The patch of acylphosphatase covered by this 63-residue minibinder is made of two helices and the loops beside them. It mixes aromatic and small nonpolar side chains with charged ones, and the binder lay across it with two helices of its own. All structures and binding effects described here were computed, not measured.

Target sequence: MIHKEILVKGKVQGVYFRATAKSVADKMGIRGAVKNTPDGHVWIAAEGPEGVLEEFIDWCRYGPSGAEVSHLEVTEGPLRHYPDFDILRK

Starting binder: MDDNDSSKDFYKHIQKSKADLAKAYRKGHEAKKDSRTFKRMDKAYSSILKELKKNIKKEEAAQ

Computed backbone of the complex, before any changes:
Amino acid sequence: MIHKEILVKGKVQGVYFRATAKSVADKMGIRGAVKNTPDGHVWIAAEGPEGVLEEFIDWCRYGPSGAEVSHLEVTEGPLRHYPDFDILRK
Amino acid sequence: MDDNDSSKDFYKHIQKSKADLAKAYRKGHEAKKDSRTFKRMDKAYSSILKELKKNIKKEEAAQ
Repeated sequence: MIHKEILVKGKVQGVYFRATAKSVADKMGIRGAVKNTPDGHVWIAAEGPEGVLEEFIDWCRYGPSGAEVSHLEVTEGPLRHYPDFDILRK
Repeated sequence: MDDNDSSKDFYKHIQKSKADLAKAYRKGHEAKKDSRTFKRMDKAYSSILKELKKNIKKEEAAQ
């Protein structure tokens, strides 16, 4: 189990990114959180087995229909032990 | 969730995402890209669509 923070940059807000990310994460068994940032990005905290998390990050690079992901910033951090994957309001 | 969209709107969006992924995979496969990641994404989309279809049927039966 590892923890990563993913900052998704590009045309990524208003394209169902958060809803799709939650649905994909739930199916992959990834726990964490997703939110829109005020500066136009999507922020994700993701926890899971290393191989599965790599696949989830690859999904983030691709994104849902309508999204145009230009850059990902991925950093590692300590486990936060998220109980599920939730969309945050803030 | 950002929008006040119905389950049907989200279902259509996931269908479009799956179709776009299939197009990108076909191009990537011809360019010898790794297919494992795309197969996992496609399987995830298929599972999401199945679940959404069940929810849509429940909503229609409730009317």

At the start, the binder's first helix ran from F10, beside the target's Y16, A19 and T20, to L21 and A24, beside the target's Y62. Its second helix stretched from the target's E55, D58 and W59 to S23, V24 and K27. Each variant was built from, and compared with, the best design up to that point, called the parent sequence.

D3N/Y45G made predicted binding far weaker. The binder's Y45 had hydrogen-bonded to the target's W59, while D3 only grazed the target's Y16, and the variant could not be placed reliably. Glycine removes that bond and tends to loosen a helix, which makes Y45G the likelier cause, although the replacements were not separated.

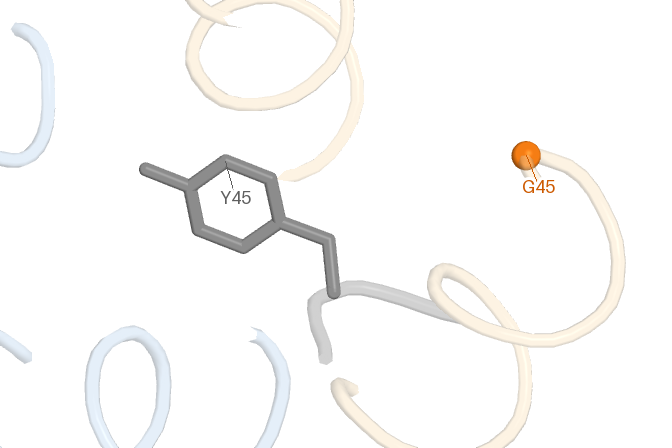
Y45G, with the old binder laid onto the new pose: the old side chain is gray, the new residue orange, and target residues, blue in the close-ups, are too distant to appear here. These views use one predicted model apiece and draw its polar contacts as dashes; only those that persist from model to model count as bonds in the text.

K32I also gave much weaker predicted binding. The lysine sat in the loop between the binder's helices and had no lasting contact with the target. With isoleucine there, no convincing binding arrangement emerged, a result the contacts do not explain.

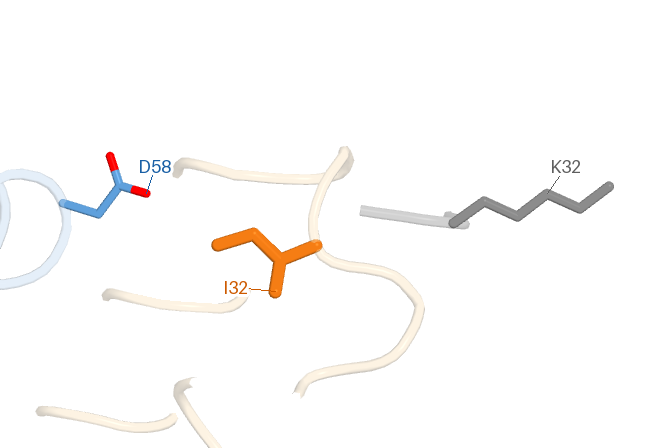
K32I and the target's D58, with the old binder overlaid on the new pose.

With T37Y, predicted binding stayed about the same. Threonine, on the binder's second helix, had rested against the target's D58. Tyrosine also reached E55, W59 and Y62 and hydrogen-bonded to the W59 backbone. However, the binder's L21 lost its packing against Y62, and its M41 slipped off D58, which may have cancelled the gain.

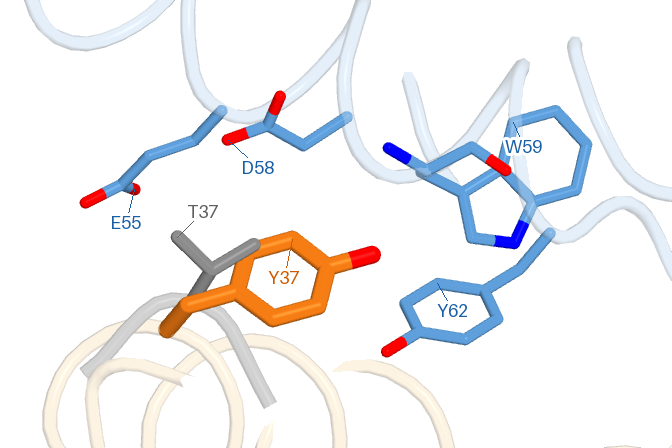
T37Y among the target's E55, D58, W59 and Y62.

Predicted binding fell sharply with S17H. The serine, on the binder's first helix, had hydrogen-bonded to the backbone of the target's S65, whereas the variant's position on the target was uncertain. A small hydroxyl can approach a backbone closely, and a histidine ring probably needed more room than was available.

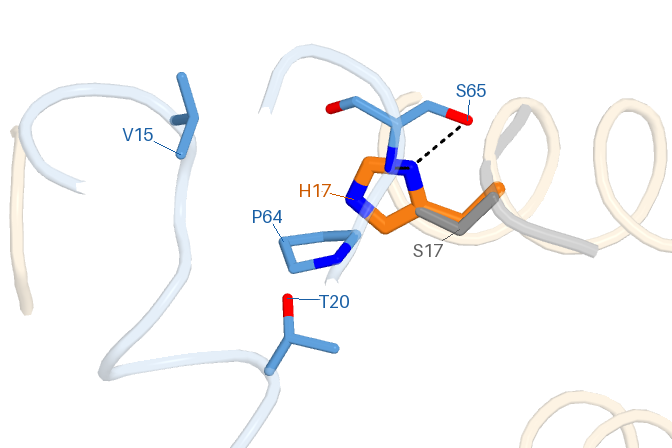
S17H with the target's V15, T20, P64 and S65.

The L21M/M41A variant was predicted to bind far more weakly. The binder's L21 had lain against the target's Y62, and its M41 against D58 and W59. No dependable complex was obtained afterward. Alanine may have left a hollow beside the tryptophan, but the replacement at position 21 could have contributed too.

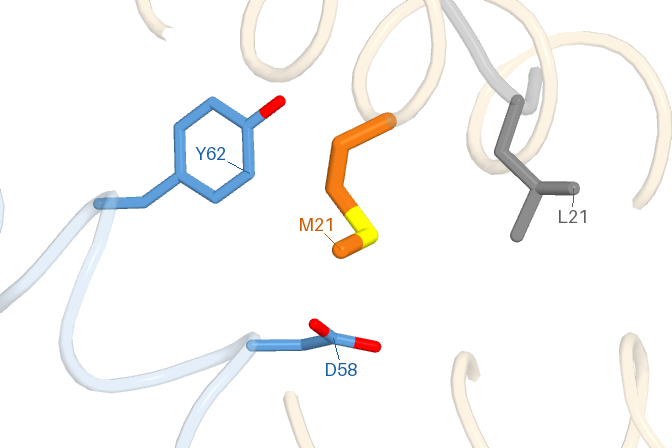
L21M near the target's D58 and Y62, with the old binder superimposed on the new pose.

T37N left predicted binding essentially unchanged. Asparagine traded threonine's packing on the target's D58 for a hydrogen bond to it, while the binder's M41 lost touch with that aspartate. Position 37 seemed to accept quite different side chains, and the parent sequence kept its threonine.

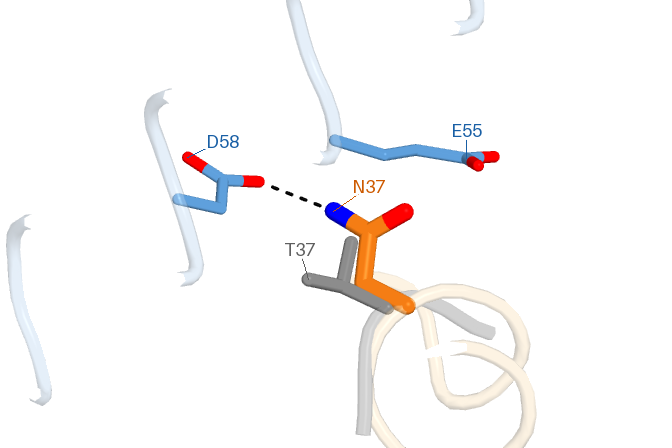
T37N beside the target's E55 and D58.

D5P strengthened predicted binding and became part of the parent sequence. The aspartate, in the binder's N-terminal tail, had no regular partner, but proline settled against the target's Y16. The binder's D2 also came to rest on the target's G14 and Y16, and its D3 on R18. Proline stacks well on aromatic rings and restricts the backbone, so it may have steadied the tail against this target loop.

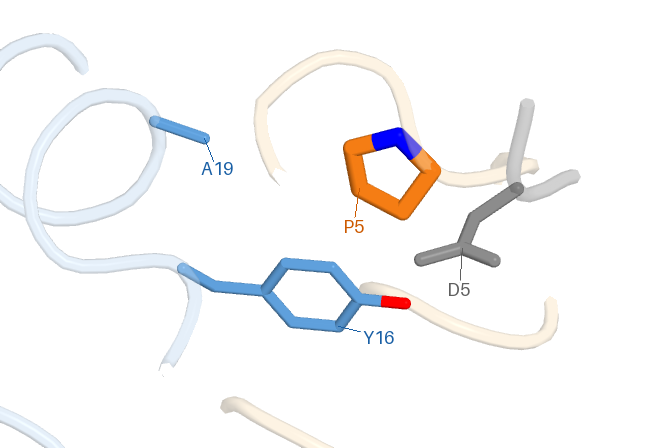
D5P with the target's Y16 and A19.

For S47Y, predicted binding was weaker. Both serine and tyrosine touched the target's K27 from the second helix, but in the variant the binder's I48 lost contact with K27, as did its M41 with the target's D58. The bulky ring may have disturbed the helix's fit without finding a new partner.

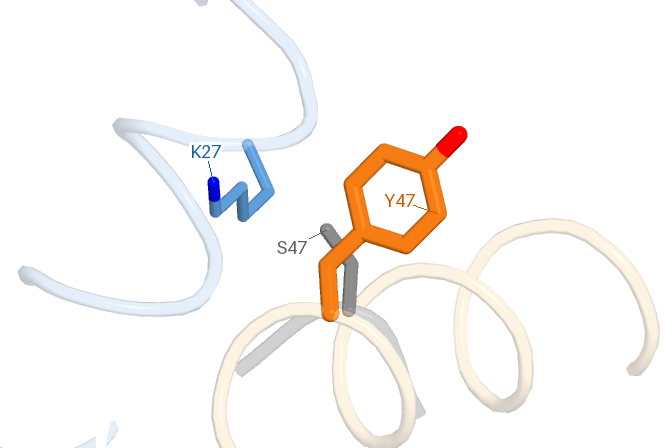
S47Y next to the target's K27.

K16N/D20E made little difference to predicted binding. On the binder's first helix, N16 only brushed the target's S65, where lysine had packed. E20 kept the hydrogen bond to S65, packed against it and made a backbone hydrogen bond with the target's Y62. Elsewhere, the binder's M1 reached the target's G14, but its D2 lost contacts and its H13 lost a hydrogen bond to V15. Gains and losses apparently balanced, and neither replacement was kept.

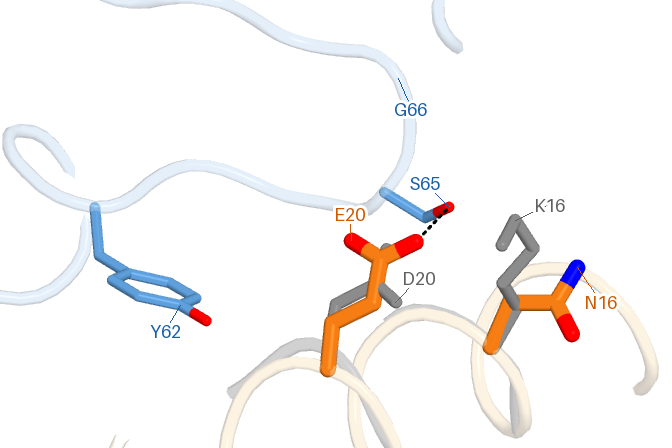
K16N/D20E with the target's Y62, S65 and G66.

Predicted binding held roughly level with M41I. Methionine had reached from the second helix to the target's D58, W59 and Y62, and isoleucine retained only W59, while the binder's P5 picked up the target's A19. This suggests that the tryptophan was the contact that mattered most here. The parent sequence stayed as it was.

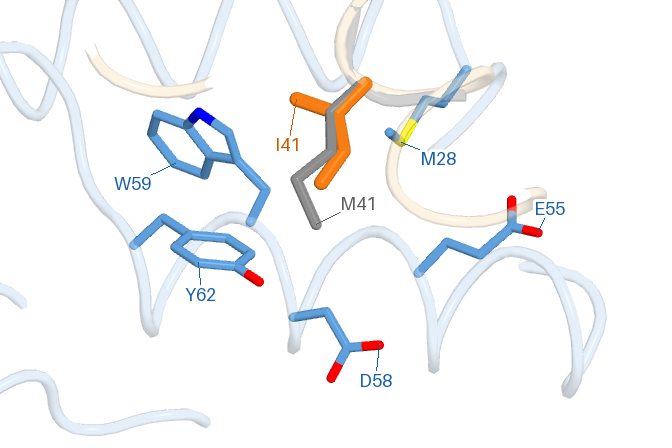
M41I surrounded by the target's M28, E55, D58, W59 and Y62.

I48F weakened predicted binding greatly. Like isoleucine, phenylalanine lay against the target's S23, V24 and K27, and the only contact lost was between the binder's M41 and the target's D58. That hardly accounts for so large a drop, though a broad, rigid ring may fit this helical surface less well than a compact branched chain.

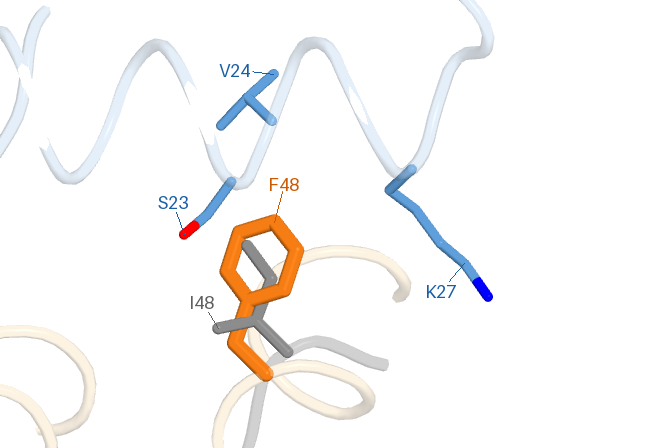
I48F against the target's S23, V24 and K27.

The F10V replacement led to weaker predicted binding. Phenylalanine, on the first helix, had covered the target's A19, T20 and S23, whereas valine scarcely reached A19 and S23. The binder's tail also gave up packing on the target's G14 and R18, and new hydrogen bonds to R89 and S65 did not compensate. The small target residues opposite position 10 probably call for a large side chain to fill the gap.

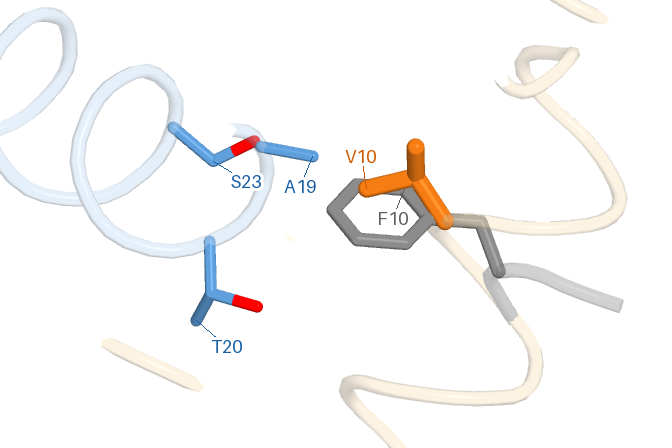
F10V facing the target's A19, T20 and S23.

M1S gave stronger predicted binding and was carried forward. Methionine had made no stable contact, and serine only skimmed the target's Y16. Next door, however, the binder's D2 gained hydrogen bonds to the backbone of the target's V15 and Y16, and its P5 met A19. The benefit was probably indirect, with a small polar terminus letting the tail sit closer.

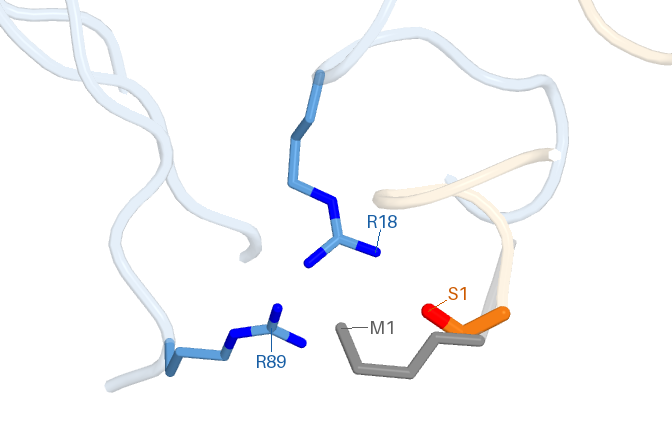
M1S with the target's R18 and R89.

With D9G/R40E, predicted binding became far weaker. The binder's R40 had formed a salt bridge with the target's E55, and its D9 had lightly touched Y16. The variant had no trustworthy placement. Glutamate would set one negative charge against another, and glycine could destabilize the first helix, so either or both might have been responsible.

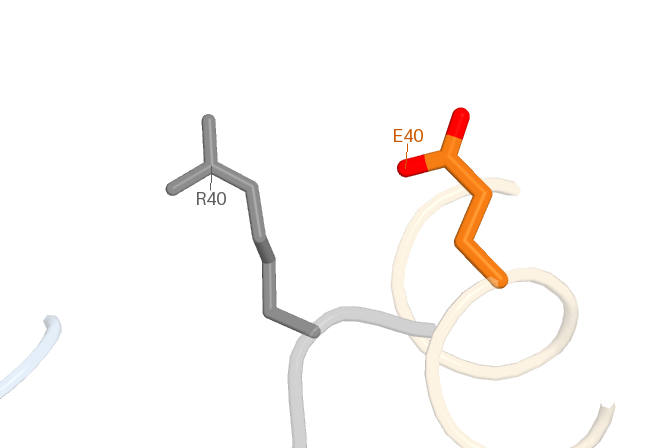
R40E, with the old binder laid over the new pose and no target residue near enough to draw.

E51D had no appreciable effect on predicted binding and was not retained. The shorter acid preserved the salt bridge to the target's K27, and the binder's S47 gained a hydrogen bond to the same lysine. Charge seemed to matter more than length, perhaps because lysine is flexible enough to meet either acid.

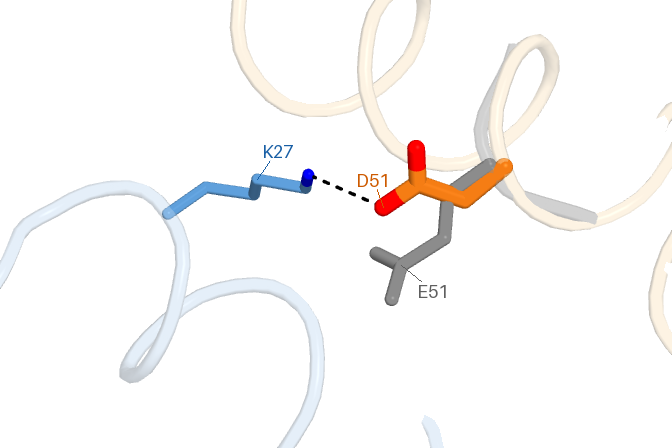
E51D beside the target's K27.

A large loss of predicted binding followed D9L. Aspartate had made only glancing contact with the target's Y16, yet the leucine variant could not be positioned with confidence, so direct contacts offer little explanation. An acid near the beginning of a helix can stabilize it, a role that neither leucine nor the earlier glycine would fill.

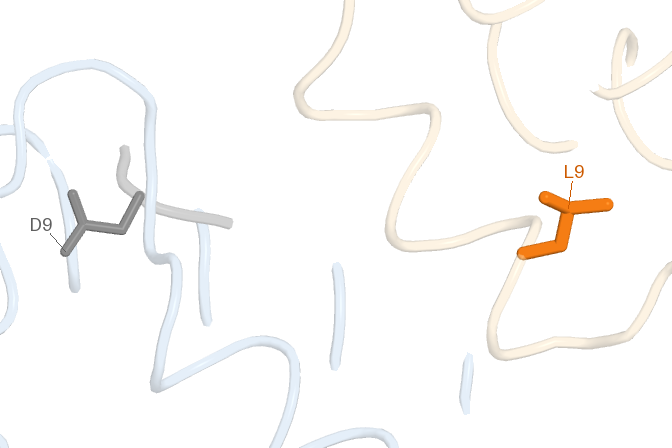
D9L, with the old binder overlaid on the new pose and no target residue within drawing range.

K32I/N55Q made predicted binding stronger, and both replacements entered the parent sequence. Unlike lysine, I32 packed against the target's Y62. The binder's H29 and A31 joined it there, with A31 also touching the target's R61. Position 55, on the second helix, had no persistent contact before or after. Gathering the loop around an aromatic ring plausibly helped, but K32I alone had been very unfavorable in the starting binder. Its effect therefore seemed to depend on N55Q, the altered tail or both.

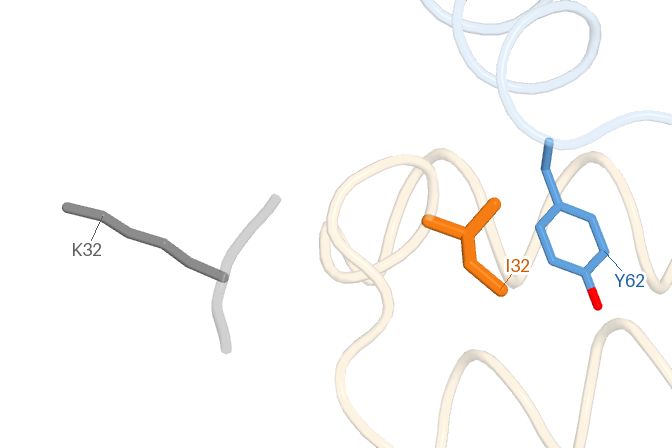
K32I with the target's Y62.

Tried on this parent sequence, M41I strengthened predicted binding and was kept. Methionine and isoleucine both lay against the target's M28 and W59, so no new partner explains the gain. The stiffer isoleucine, neutral earlier, may have fitted better once the nearby binder loop had engaged the target.

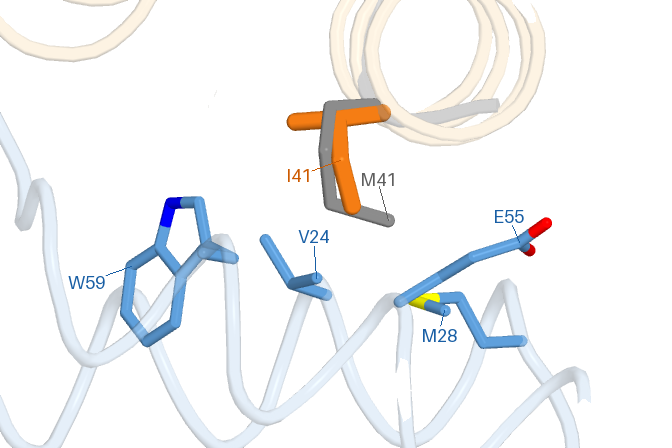
M41I among the target's V24, M28, E55 and W59.

That variant was the best overall. It carried M1S/D5P/K32I/M41I/N55Q, had a confidently modelled interface and was predicted to bind far more strongly than the starting binder.

Final binder: SDDNPSSKDFYKHIQKSKADLAKAYRKGHEAIKDSRTFKRIDKAYSSILKELKKQIKKEEAAQ

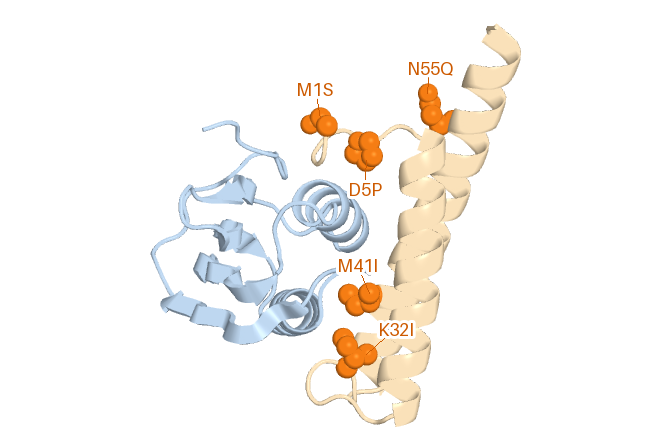
The whole final complex, with the target pale blue, the binder pale orange and the side chains that differ from the start as orange spheres.

Against this target, the predictions favor a binder whose helices are supported by both the tail and the connecting loop. In the tail, that means serine at position 1 and proline at 5, against the target's Y16 and A19. Between them, D2 meets the target's backbone from G14 to Y16, and D3 pairs with R18 and R89. In the loop, H29, A31 and I32 gather on the target's Y62, although I32 was favored only alongside Q55 and the altered tail.

Along the binder's helices, the predictions favor closely matched sizes: a large aromatic at 10 over the target's A19, T20 and S23, a small hydrogen-bonding residue at 17 by S65, isoleucine at 41 on M28 and W59, and isoleucine at 48 on S23, V24 and K27. Either acid at binder position 51 can pair with the target's K27, and position 37 is tolerant. The binder's R40 and Y45, partners of the target's E55 and W59, look worth keeping, though neither was replaced alone. The changes to avoid in the binder are rings at 17, 47 or 48, a small side chain at 10, and loss of the aspartate at 9.